# Nanobody replacements against a Sphingopyxis DUF6894 protein

The target is a DUF6894 domain-containing protein from an unclassified Sphingopyxis, possibly a single domain of it.

Target sequence: MGRYFFHTRDGHHEIDEVGVDLPDDAAAGLEAVRYGGSLLADDPHILRHDQLLRVECVDDTGRLLCTLLVTSVDANGNLATLAPGSE

Starting nanobody sequence: DVQLVESGGGVVQPGGSLRLSCVASGYIFGIRRIGWYRQAPGKEREKVAHIDSNGNTYYADSAKGRFTISRDESKNTVYLQMNSLRPEDTAAYYCRALTPLFGGSYWGQGTLVTVSS

Predicted complex (target, then binder):
């Protein structure tokens, strides 16, 4: 068991100050994907124009375990402007 | 593992106000986002507002300036204050919570709001 924190960027920084208990790092990585999917289903407009979805999974020692980064591309394969570099 | 119960719906005249309540129970410490969605007859469900675990709020364009989301942590309750109501606000209003545990997305049963003269 470990305690993991899921920080989100989708136009706002949402810092997880609570965390969740999960069996191990692999389970936490999978949960980042599940949670990212839930956020996208909730609001697909996250990925329009200069936005992307970022979910970071961090353990209780502050170690970054993984980052889910989701964006969309147009029919020509061109990326929309991404939030970290768009301002 | 999260239960959401809405209340506060009813019939009001245009220009009136209502406050919706959503009481959360179960694994409430897992909730990262909680908010309100609505579905008018024959239309798709749409987000109205949410509040995240940092207290940041989001409002759909249709709600800005008229609706206010707030949270009372001592009661595990999220409110939607709806002012200046219009007939197009008529819908079933649903509370929804998102958690990063078990892919958790939870819905309440809904409360009906009718705005008519």
């Amino acid at each position: 068991m470990g305690r993991y924190f899921f920080h989100t960027r989708d136009g706002h920084h949402e810092i997880d100050e609570v965390g969740v208990d999960l069996p191990d790092d692999a389970a936490a990585g999978l949960e980042a994907v599940r949670y990212g999917g839930s956020l996208l289903a909730d609001d697909p407009h996250i990925l329009r124009h200069d936005q992307l979805l970022r979910v970071e999974c961090v353990d209780d020692t502050g170690r970054l375990l993984c980052t889910l980064l989701v964006t969309s591309v147009d029919a020509n394969g061109n990326l929309a402007t991404l939030a970290p570099g768009s301002e | 593992d999260v239960q959401l119960v809405e209340s506060g719906g009813g019939v009001v005249q245009p220009g009136g106000s209502l406050r919706l309540s959503c009481v959360a129970s179960g694994y409430i410490f897992g909730i990262r986002r909680i908010g309100w969605y609505r579905q008018a007859p024959g239309k798709e469900r749409e987000k109205v507002a949410h509040i995240d675990s940092n207290g940041n709020t989001y409002y759909a364009d249709s709600a800005k300036g008229r609706f206010t989301i707030s949270r009372d942590e001592s009661k595990n309750t999220v409110y939607l204050q709806m002012n200046s109501l219009r007939p197009e606000d008529t819908a079933a209003y649903y509370c929804r919570a998102l958690t990063p545990l078990f892919g958790g997305s939870y819905w309440g049963q809904g409360t009906l709001v009718t705005v008519s003269s």

The site on the target spans a helix (Glu31, Arg34, Tyr35, Ser38, Leu39, Asp42), strand residues including Phe6, Val20 and Leu22, and a loop carrying Asp10, Glu14, Ile15 and Asp16.

Every structure and outcome here is a computed prediction, untested by experiment. Each mutant is made from the best design so far, called the parent, and compared with it. The parent stays the same unless a mutant is said to succeed it.

## L101Y + G103R

The binder's Leu101 and Gly103, in CDR3, make backbone hydrogen bonds to target Glu31. What happens with tyrosine and arginine in their places?

Predicted binding is reduced. Tyr101 keeps its bond and rests against target Val20 and Leu22, but Arg103 lies against target Arg34, and binder Phe102 loses its backbone bond to Glu31. Repulsion between the arginines may outweigh the added packing, although neither replacement is tested alone.

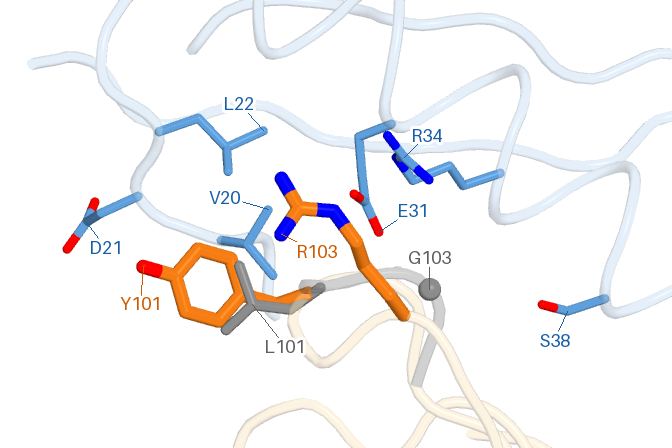
L101Y + G103R near target Val20, Leu22, Glu31 and Arg34, with old side chains gray, new ones orange and target residues blue. The close-ups each come from a single predicted structure, whose polar contacts are dashed; the discussion ignores those that don't recur across predictions.

## L98Y

Leu98 of CDR3 leans on target Asp42. How does a larger, aromatic tyrosine fare?

It is predicted to be tolerated, with no clear gain. Tyr98 reaches target Ser38 and Leu39 and hydrogen-bonds to Asp42, while the binder's framework residues Tyr37 and Lys47 lose their hydrogen bond and salt bridge to that aspartate. The gains and losses appear to cancel.

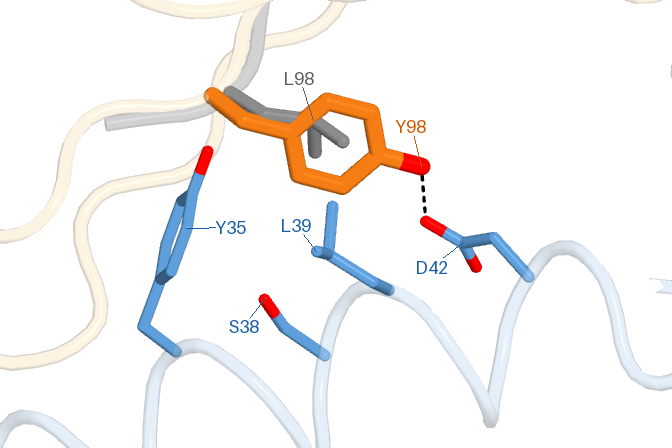
L98Y beside target Tyr35, Ser38, Leu39 and Asp42.

## R32N + N54D

Arg32 in CDR1 forms a salt bridge with target Asp16 and bonds to the backbone of target Gly19. Asn54 in CDR2 touches target Ile15 and bonds to its backbone. What follows from asparagine at 32 and aspartate at 54?

The modelled interface deteriorates sharply, and the nanobody cannot be placed reliably. Removing a positive charge and adding a negative one probably suits this acidic loop poorly.

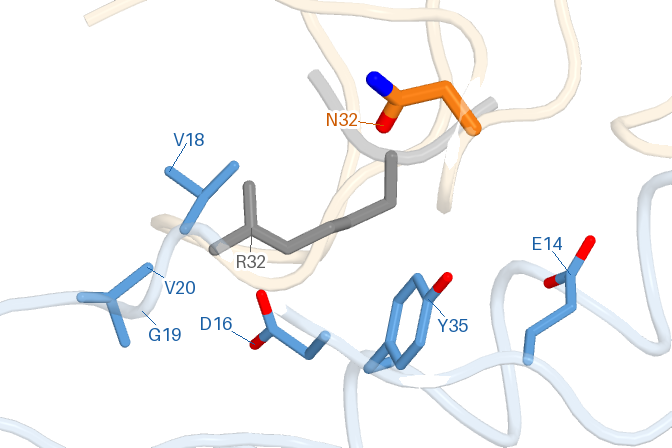
R32N with target Glu14, Asp16, Gly19 and Tyr35.

## T99I

Thr99 of CDR3 only grazes target Glu31 and Tyr35. Does isoleucine, similarly branched but nonpolar, make a difference?

Predicted binding is essentially unchanged. Ile99 has the same marginal contact, so the added hydrophobic surface presumably finds little to cover.

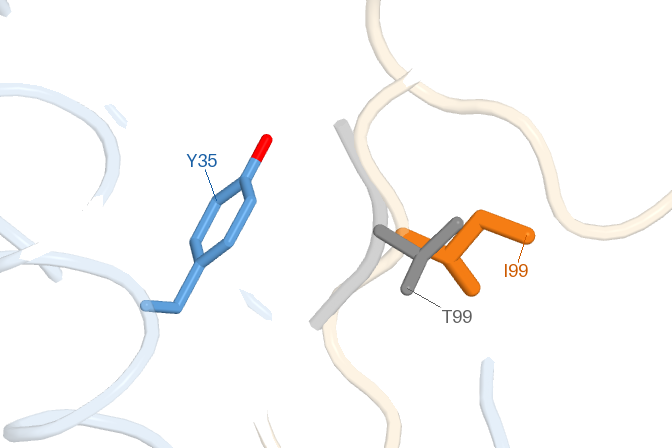
T99I next to target Tyr35.

## D52K + S53R

In CDR2, Asp52 lies against the like-charged target Glu14, and Ser53 hydrogen-bonds to that glutamate. What do two basic residues do here?

The pair is computed to be unfavorable. Lys52 forms a salt bridge with target Asp10, but Arg53 finds no lasting partner. Binder Arg33 exchanges target Glu14 for Asp42, and binder Arg32 loses its bond to target Gly19. The added charges seem to disturb an existing network.

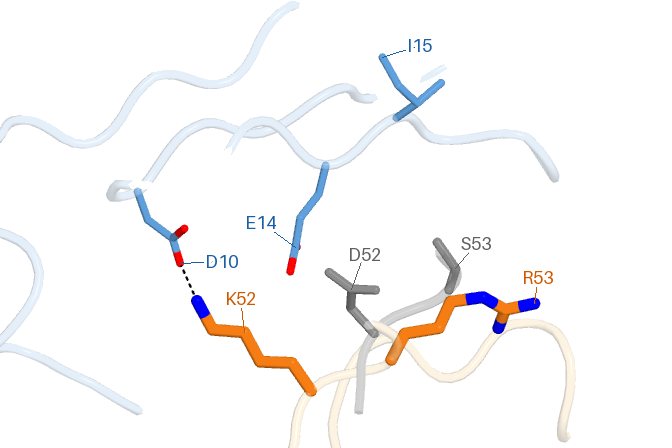
D52K + S53R near target Asp10, Glu14 and Ile15.

## N54F + G103Q

Binder Asn54 bonds to the backbone of target Ile15, and binder Gly103 uses its own backbone to bond to target Glu31. How do phenylalanine and glutamine compare?

This mutant scores far below the parent and has no dependable bound arrangement. Phenylalanine cannot make a side-chain hydrogen bond, and glutamine restricts the backbone more than glycine does. Either could contribute.

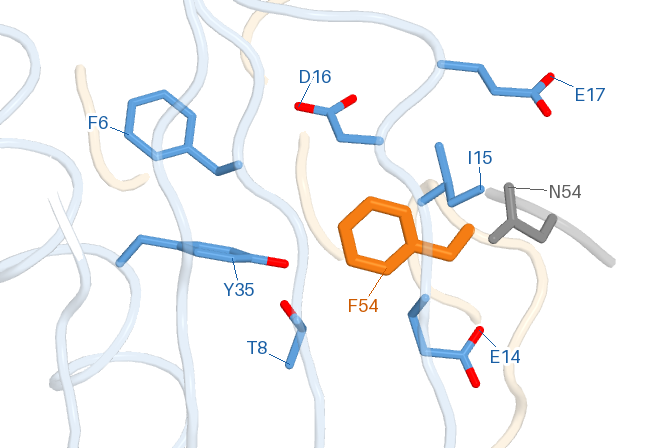
N54F with target Glu14, Ile15, Asp16 and Glu17.

## Y27R + R33Q

In CDR1, Tyr27 hardly reaches target Val20, while Arg33 forms salt bridges with target Asp10 and Glu14 and rests on Leu39. What if position 27 gains an arginine and position 33 becomes glutamine?

The change is predicted to be very damaging, leaving the nanobody's placement uncertain. Net charge is preserved, which suggests that the location of the charge matters.

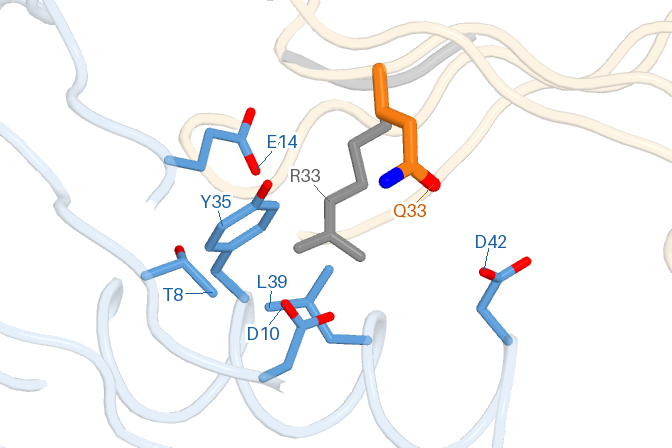
R33Q, overlaid on the parent's pose, with target Asp10, Glu14, Leu39 and Asp42.

## P100D

Pro100 in CDR3 sits against the rings of target Phe6 and Tyr35. What is the effect of aspartate?

Predicted binding is reduced. Asp100 gives up that packing and lies near target Asp16. A carboxylate is probably a poor match for an aromatic patch bordered by another negative charge.

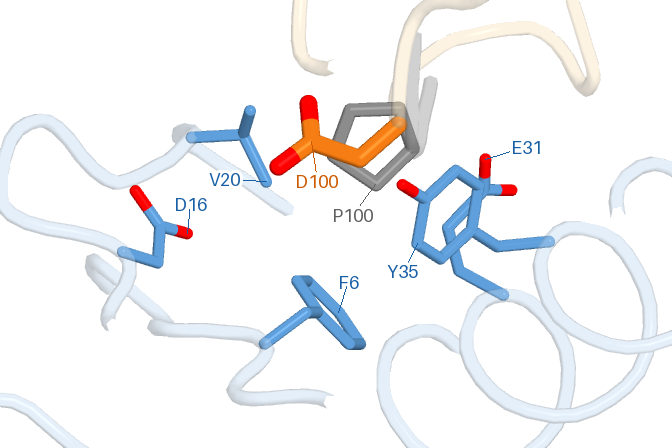
P100D among target Phe6, Asp16, Val20 and Tyr35.

## S53K

Binder Ser53 hydrogen-bonds to target Glu14. How does lysine do opposite this acid?

It is computed to be strongly unfavorable, and no reliable complex emerges. As the only replacement, lysine accounts for the drop. The position may require a short side chain, however attractive the opposite charge looks.

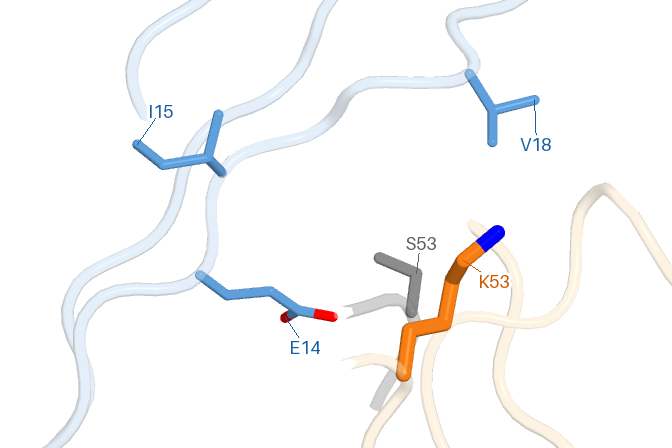
S53K beside target Glu14, Ile15 and Val18.

## T99M

Binder Thr99 has only a glancing contact with target Glu31 and Tyr35. What does a long, flexible methionine bring?

The modelled interface improves, and this mutant becomes the parent. Met99 itself still scarcely meets the target. Binder Ser53 gains a backbone hydrogen bond to target Glu14, but the local contacts do not explain the result.

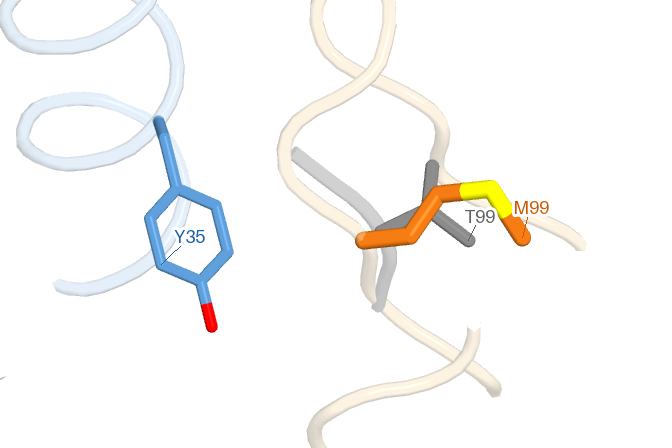
T99M next to target Tyr35.

## R32E + S53G

Binder Arg32 engages target Asp16 and Gly19, and binder Ser53 now bonds to target Glu14 through both backbone and side chain. What happens with glutamate and glycine?

Predicted binding is greatly reduced. Glu32 makes no persistent contact, and Gly53 retains only the backbone bond. Charge reversal near Asp16 and loss of the serine hydroxyl are both plausible causes.

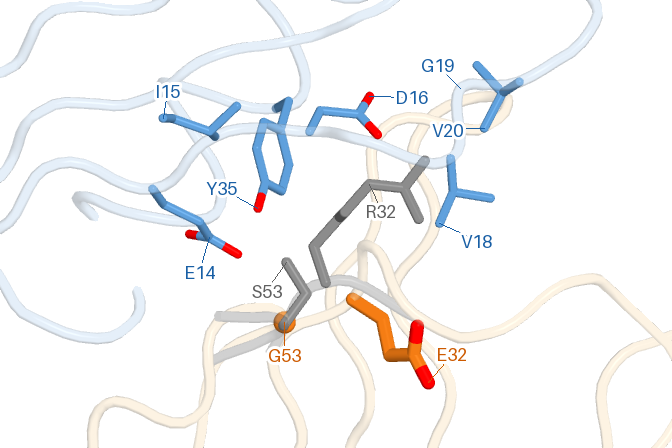
R32E + S53G with target Glu14, Ile15, Asp16 and Gly19.

## Y27F + R32K

Binder Tyr27 just brushes target Gly19, while binder Arg32 bonds to that residue's backbone and pairs with target Asp16. How do two conservative replacements fare?

The mutant scores below the parent. Phe27 has no stable contact. Lys32 keeps the salt bridge and touches target Tyr35, but the Gly19 bond disappears, as does the backbone bond of binder Ser53. Arginine's branched tip may serve two partners better than lysine can, though Y27F could share the cost.

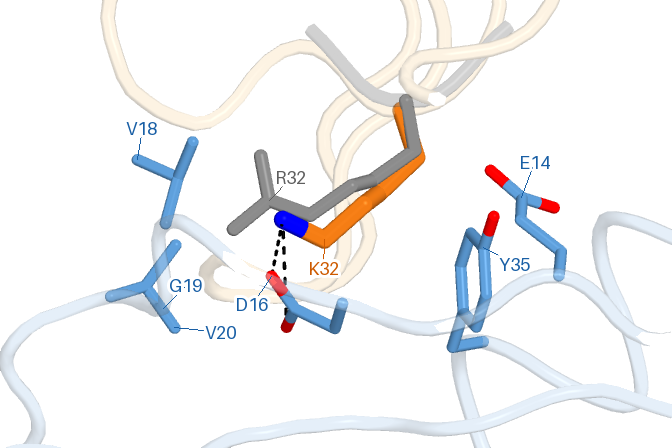
R32K near target Asp16, Gly19 and Tyr35.

## D52K + L101N

Binder Asp52 abuts target Glu14, and binder Leu101 makes a backbone bond to target Glu31. What comes of lysine at 52 with asparagine at 101?

The modelled interface deteriorates. Asn101 keeps the bond and touches target Val20, while Lys52 pairs with target Asp10. As in the earlier D52K mutant, binder Arg33 leaves target Glu14 for Asp42, and binder Arg32 loses target Gly19. The repetition points toward Lys52 without isolating it.

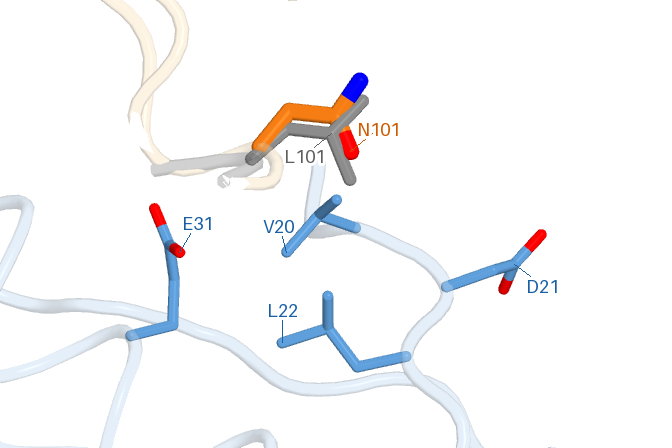
L101N beside target Val20, Asp21, Leu22 and Glu31.

## R33N + G103K

Binder Arg33 bridges target Asp10 and Glu14, and the backbone of binder Gly103 bonds to target Glu31. What results from asparagine and lysine at these positions?

The pair is computed to be highly unfavorable, with no trustworthy placement on the target. Losing the arginine's salt bridges is a likely cause, and lysine near target Arg34 might add repulsion.

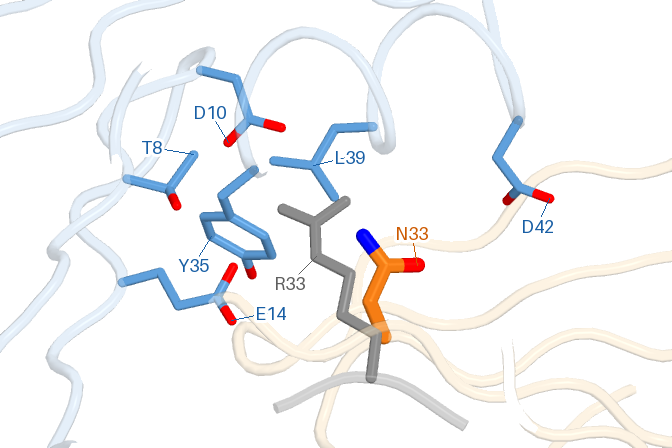
R33N with target Asp10, Glu14, Leu39 and Asp42.

## P100L + F102G

In CDR3, Pro100 contacts target Phe6 and Tyr35. Phe102 lies against target Leu22 and Pro23 and makes a backbone bond to Glu31. What do leucine and glycine do to this loop?

Together they are predicted to be advantageous, and both enter the parent. Leu100 covers target Phe6, Val20, Glu31 and Tyr35, and binder Leu101 gains contact with Val20, while Gly102 merely skims target Arg34. Leucine may fill the hydrophobic patch better and glycine may let the loop settle, offsetting the backbone bonds lost at binder positions 102 and 103.

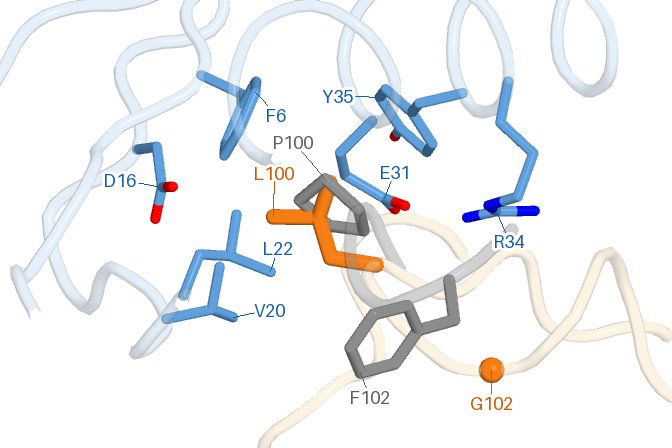
P100L + F102G among target Phe6, Val20, Leu22, Glu31, Arg34 and Tyr35.

## Y27A + L101I

Binder Tyr27 lightly touches target Val20. Binder Leu101 now nestles against target Val20, Leu22 and Glu31, keeping its backbone bond to the last. How do alanine and isoleucine compare?

The mutant scores far below the parent. Ala27 has no consistent contact, Ile101 retains only Val20, and binder Arg32, Lys47 and Asn54 also lose interactions. Isoleucine branches closer to the backbone and may distort the loop, but removing Tyr27 could also unsettle CDR1.

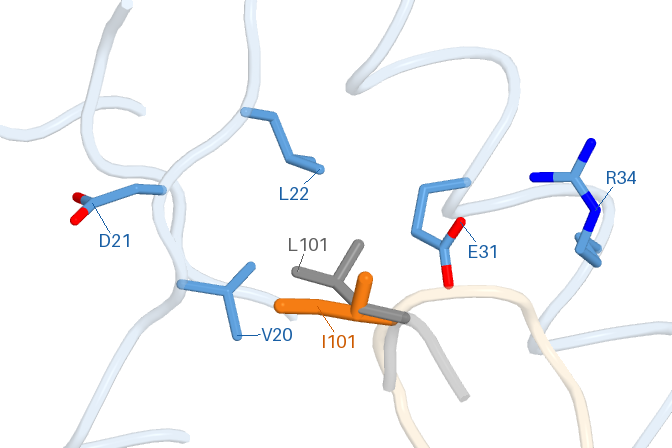
L101I near target Val20, Leu22, Glu31 and Arg34.

## N54S + M99T

Binder Asn54 touches target Ile15 and bonds to its backbone, while the backbone of binder Met99 now bonds to target Arg34. What happens with serine at 54 and threonine back at 99?

Predicted binding is improved, and this mutant takes over as parent. Both hydrogen bonds persist, and binder Asn56 gains one to the backbone of target His13. The smaller serine may let CDR2 fit more closely, though its effect cannot be separated from that of M99T.

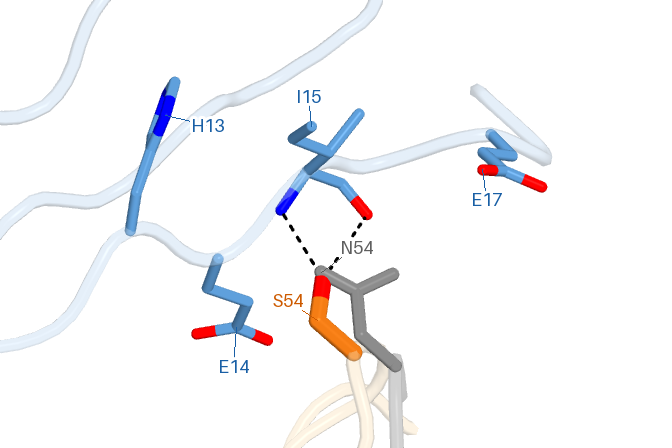
N54S beside target His13, Glu14, Ile15 and Glu17.

## L98Y in the current parent

Binder Leu98 still rests on target Asp42. How does tyrosine fare now that CDR2 and CDR3 have changed?

Here it is predicted to be severely damaging. Tyr98 contacts target Ser38, Leu39 and Asp42, and binder Tyr37 and Lys47 again lose their bonds to Asp42. This time tyrosine supplies no hydrogen bond in return, which may explain why the same replacement has different outcomes in different parents.

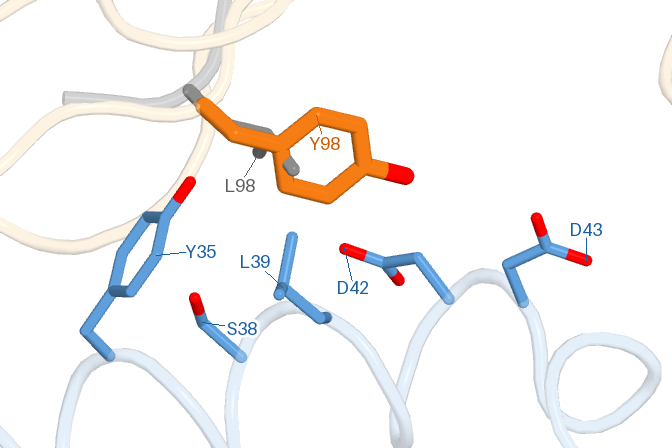
L98Y with target Ser38, Leu39, Asp42 and Asp43.

## R96D + L100I

In CDR3, Arg96 forms a salt bridge with target Asp42, and Leu100 covers target Phe6, Val20 and Tyr35. What follows from aspartate and isoleucine?

The modelled interface deteriorates greatly. Asp96 puts a negative charge beside Asp42, and Ile100 trades target Val20 for Glu31. Repulsion is the likeliest reason, possibly compounded by altered packing.

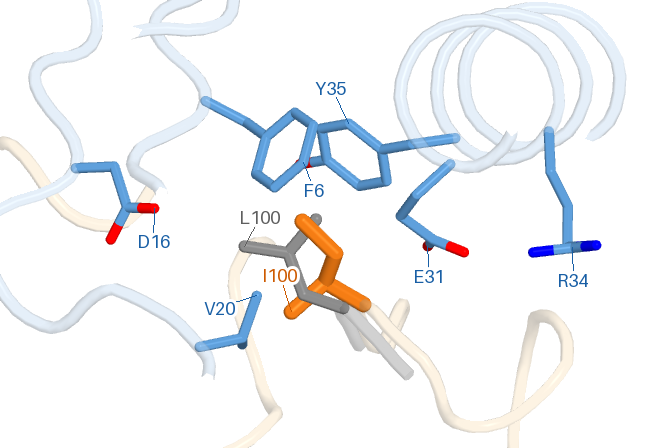
L100I among target Phe6, Val20, Glu31 and Tyr35.

## N54S + P100L + F102G together

The best design carries these three replacements, with position 99 back at its original threonine. It scores far above the starting nanobody, and its interface is predicted with confidence.

Final sequence: DVQLVESGGGVVQPGGSLRLSCVASGYIFGIRRIGWYRQAPGKEREKVAHIDSSGNTYYADSAKGRFTISRDESKNTVYLQMNSLRPEDTAAYYCRALTLLGGGSYWGQGTLVTVSS

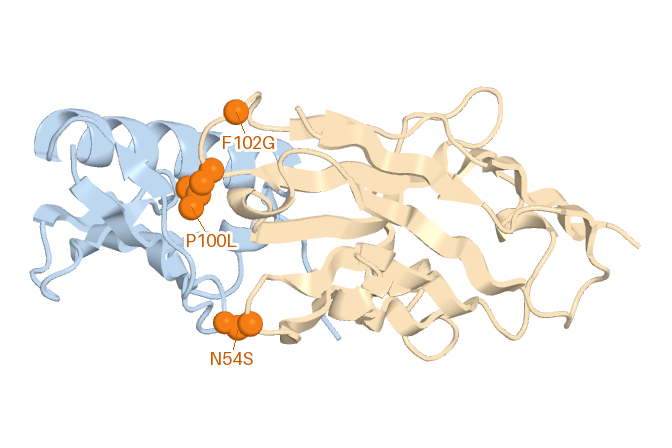
The whole final complex, with the target pale blue, the binder pale orange and side chains that differ from the start as orange spheres.

## What this target wants from a binder

The predictions favor positive charges at particular places. Binder Arg32 pairs with target Asp16, binder Arg33 with target Asp10 and Glu14, and binder Lys47 and Arg96 with target Asp42. Every mutant lacking one of these arginines scores lower, although each carries a second replacement. Leucine at binder position 98 is the safer choice, apparently leaving Tyr37 and Lys47 of the framework free to reach the target.

The patch formed by target Phe6, Val20, Leu22 and Tyr35 is best served in the models by leucines at binder positions 100 and 101, accompanied by glycine at 102. Along target Glu14 and Ile15, the predictions favor small hydrogen-bonding side chains, namely serines at binder positions 53 and 54. Position 99 is more permissive.

The models argue against acidic residues at binder positions 32, 54, 96 and 100, and against adding basic ones at 52 or 53 merely because the target is acidic. Isoleucine at 100 or 101 and larger residues at 103 also look risky, though that evidence comes only from paired replacements.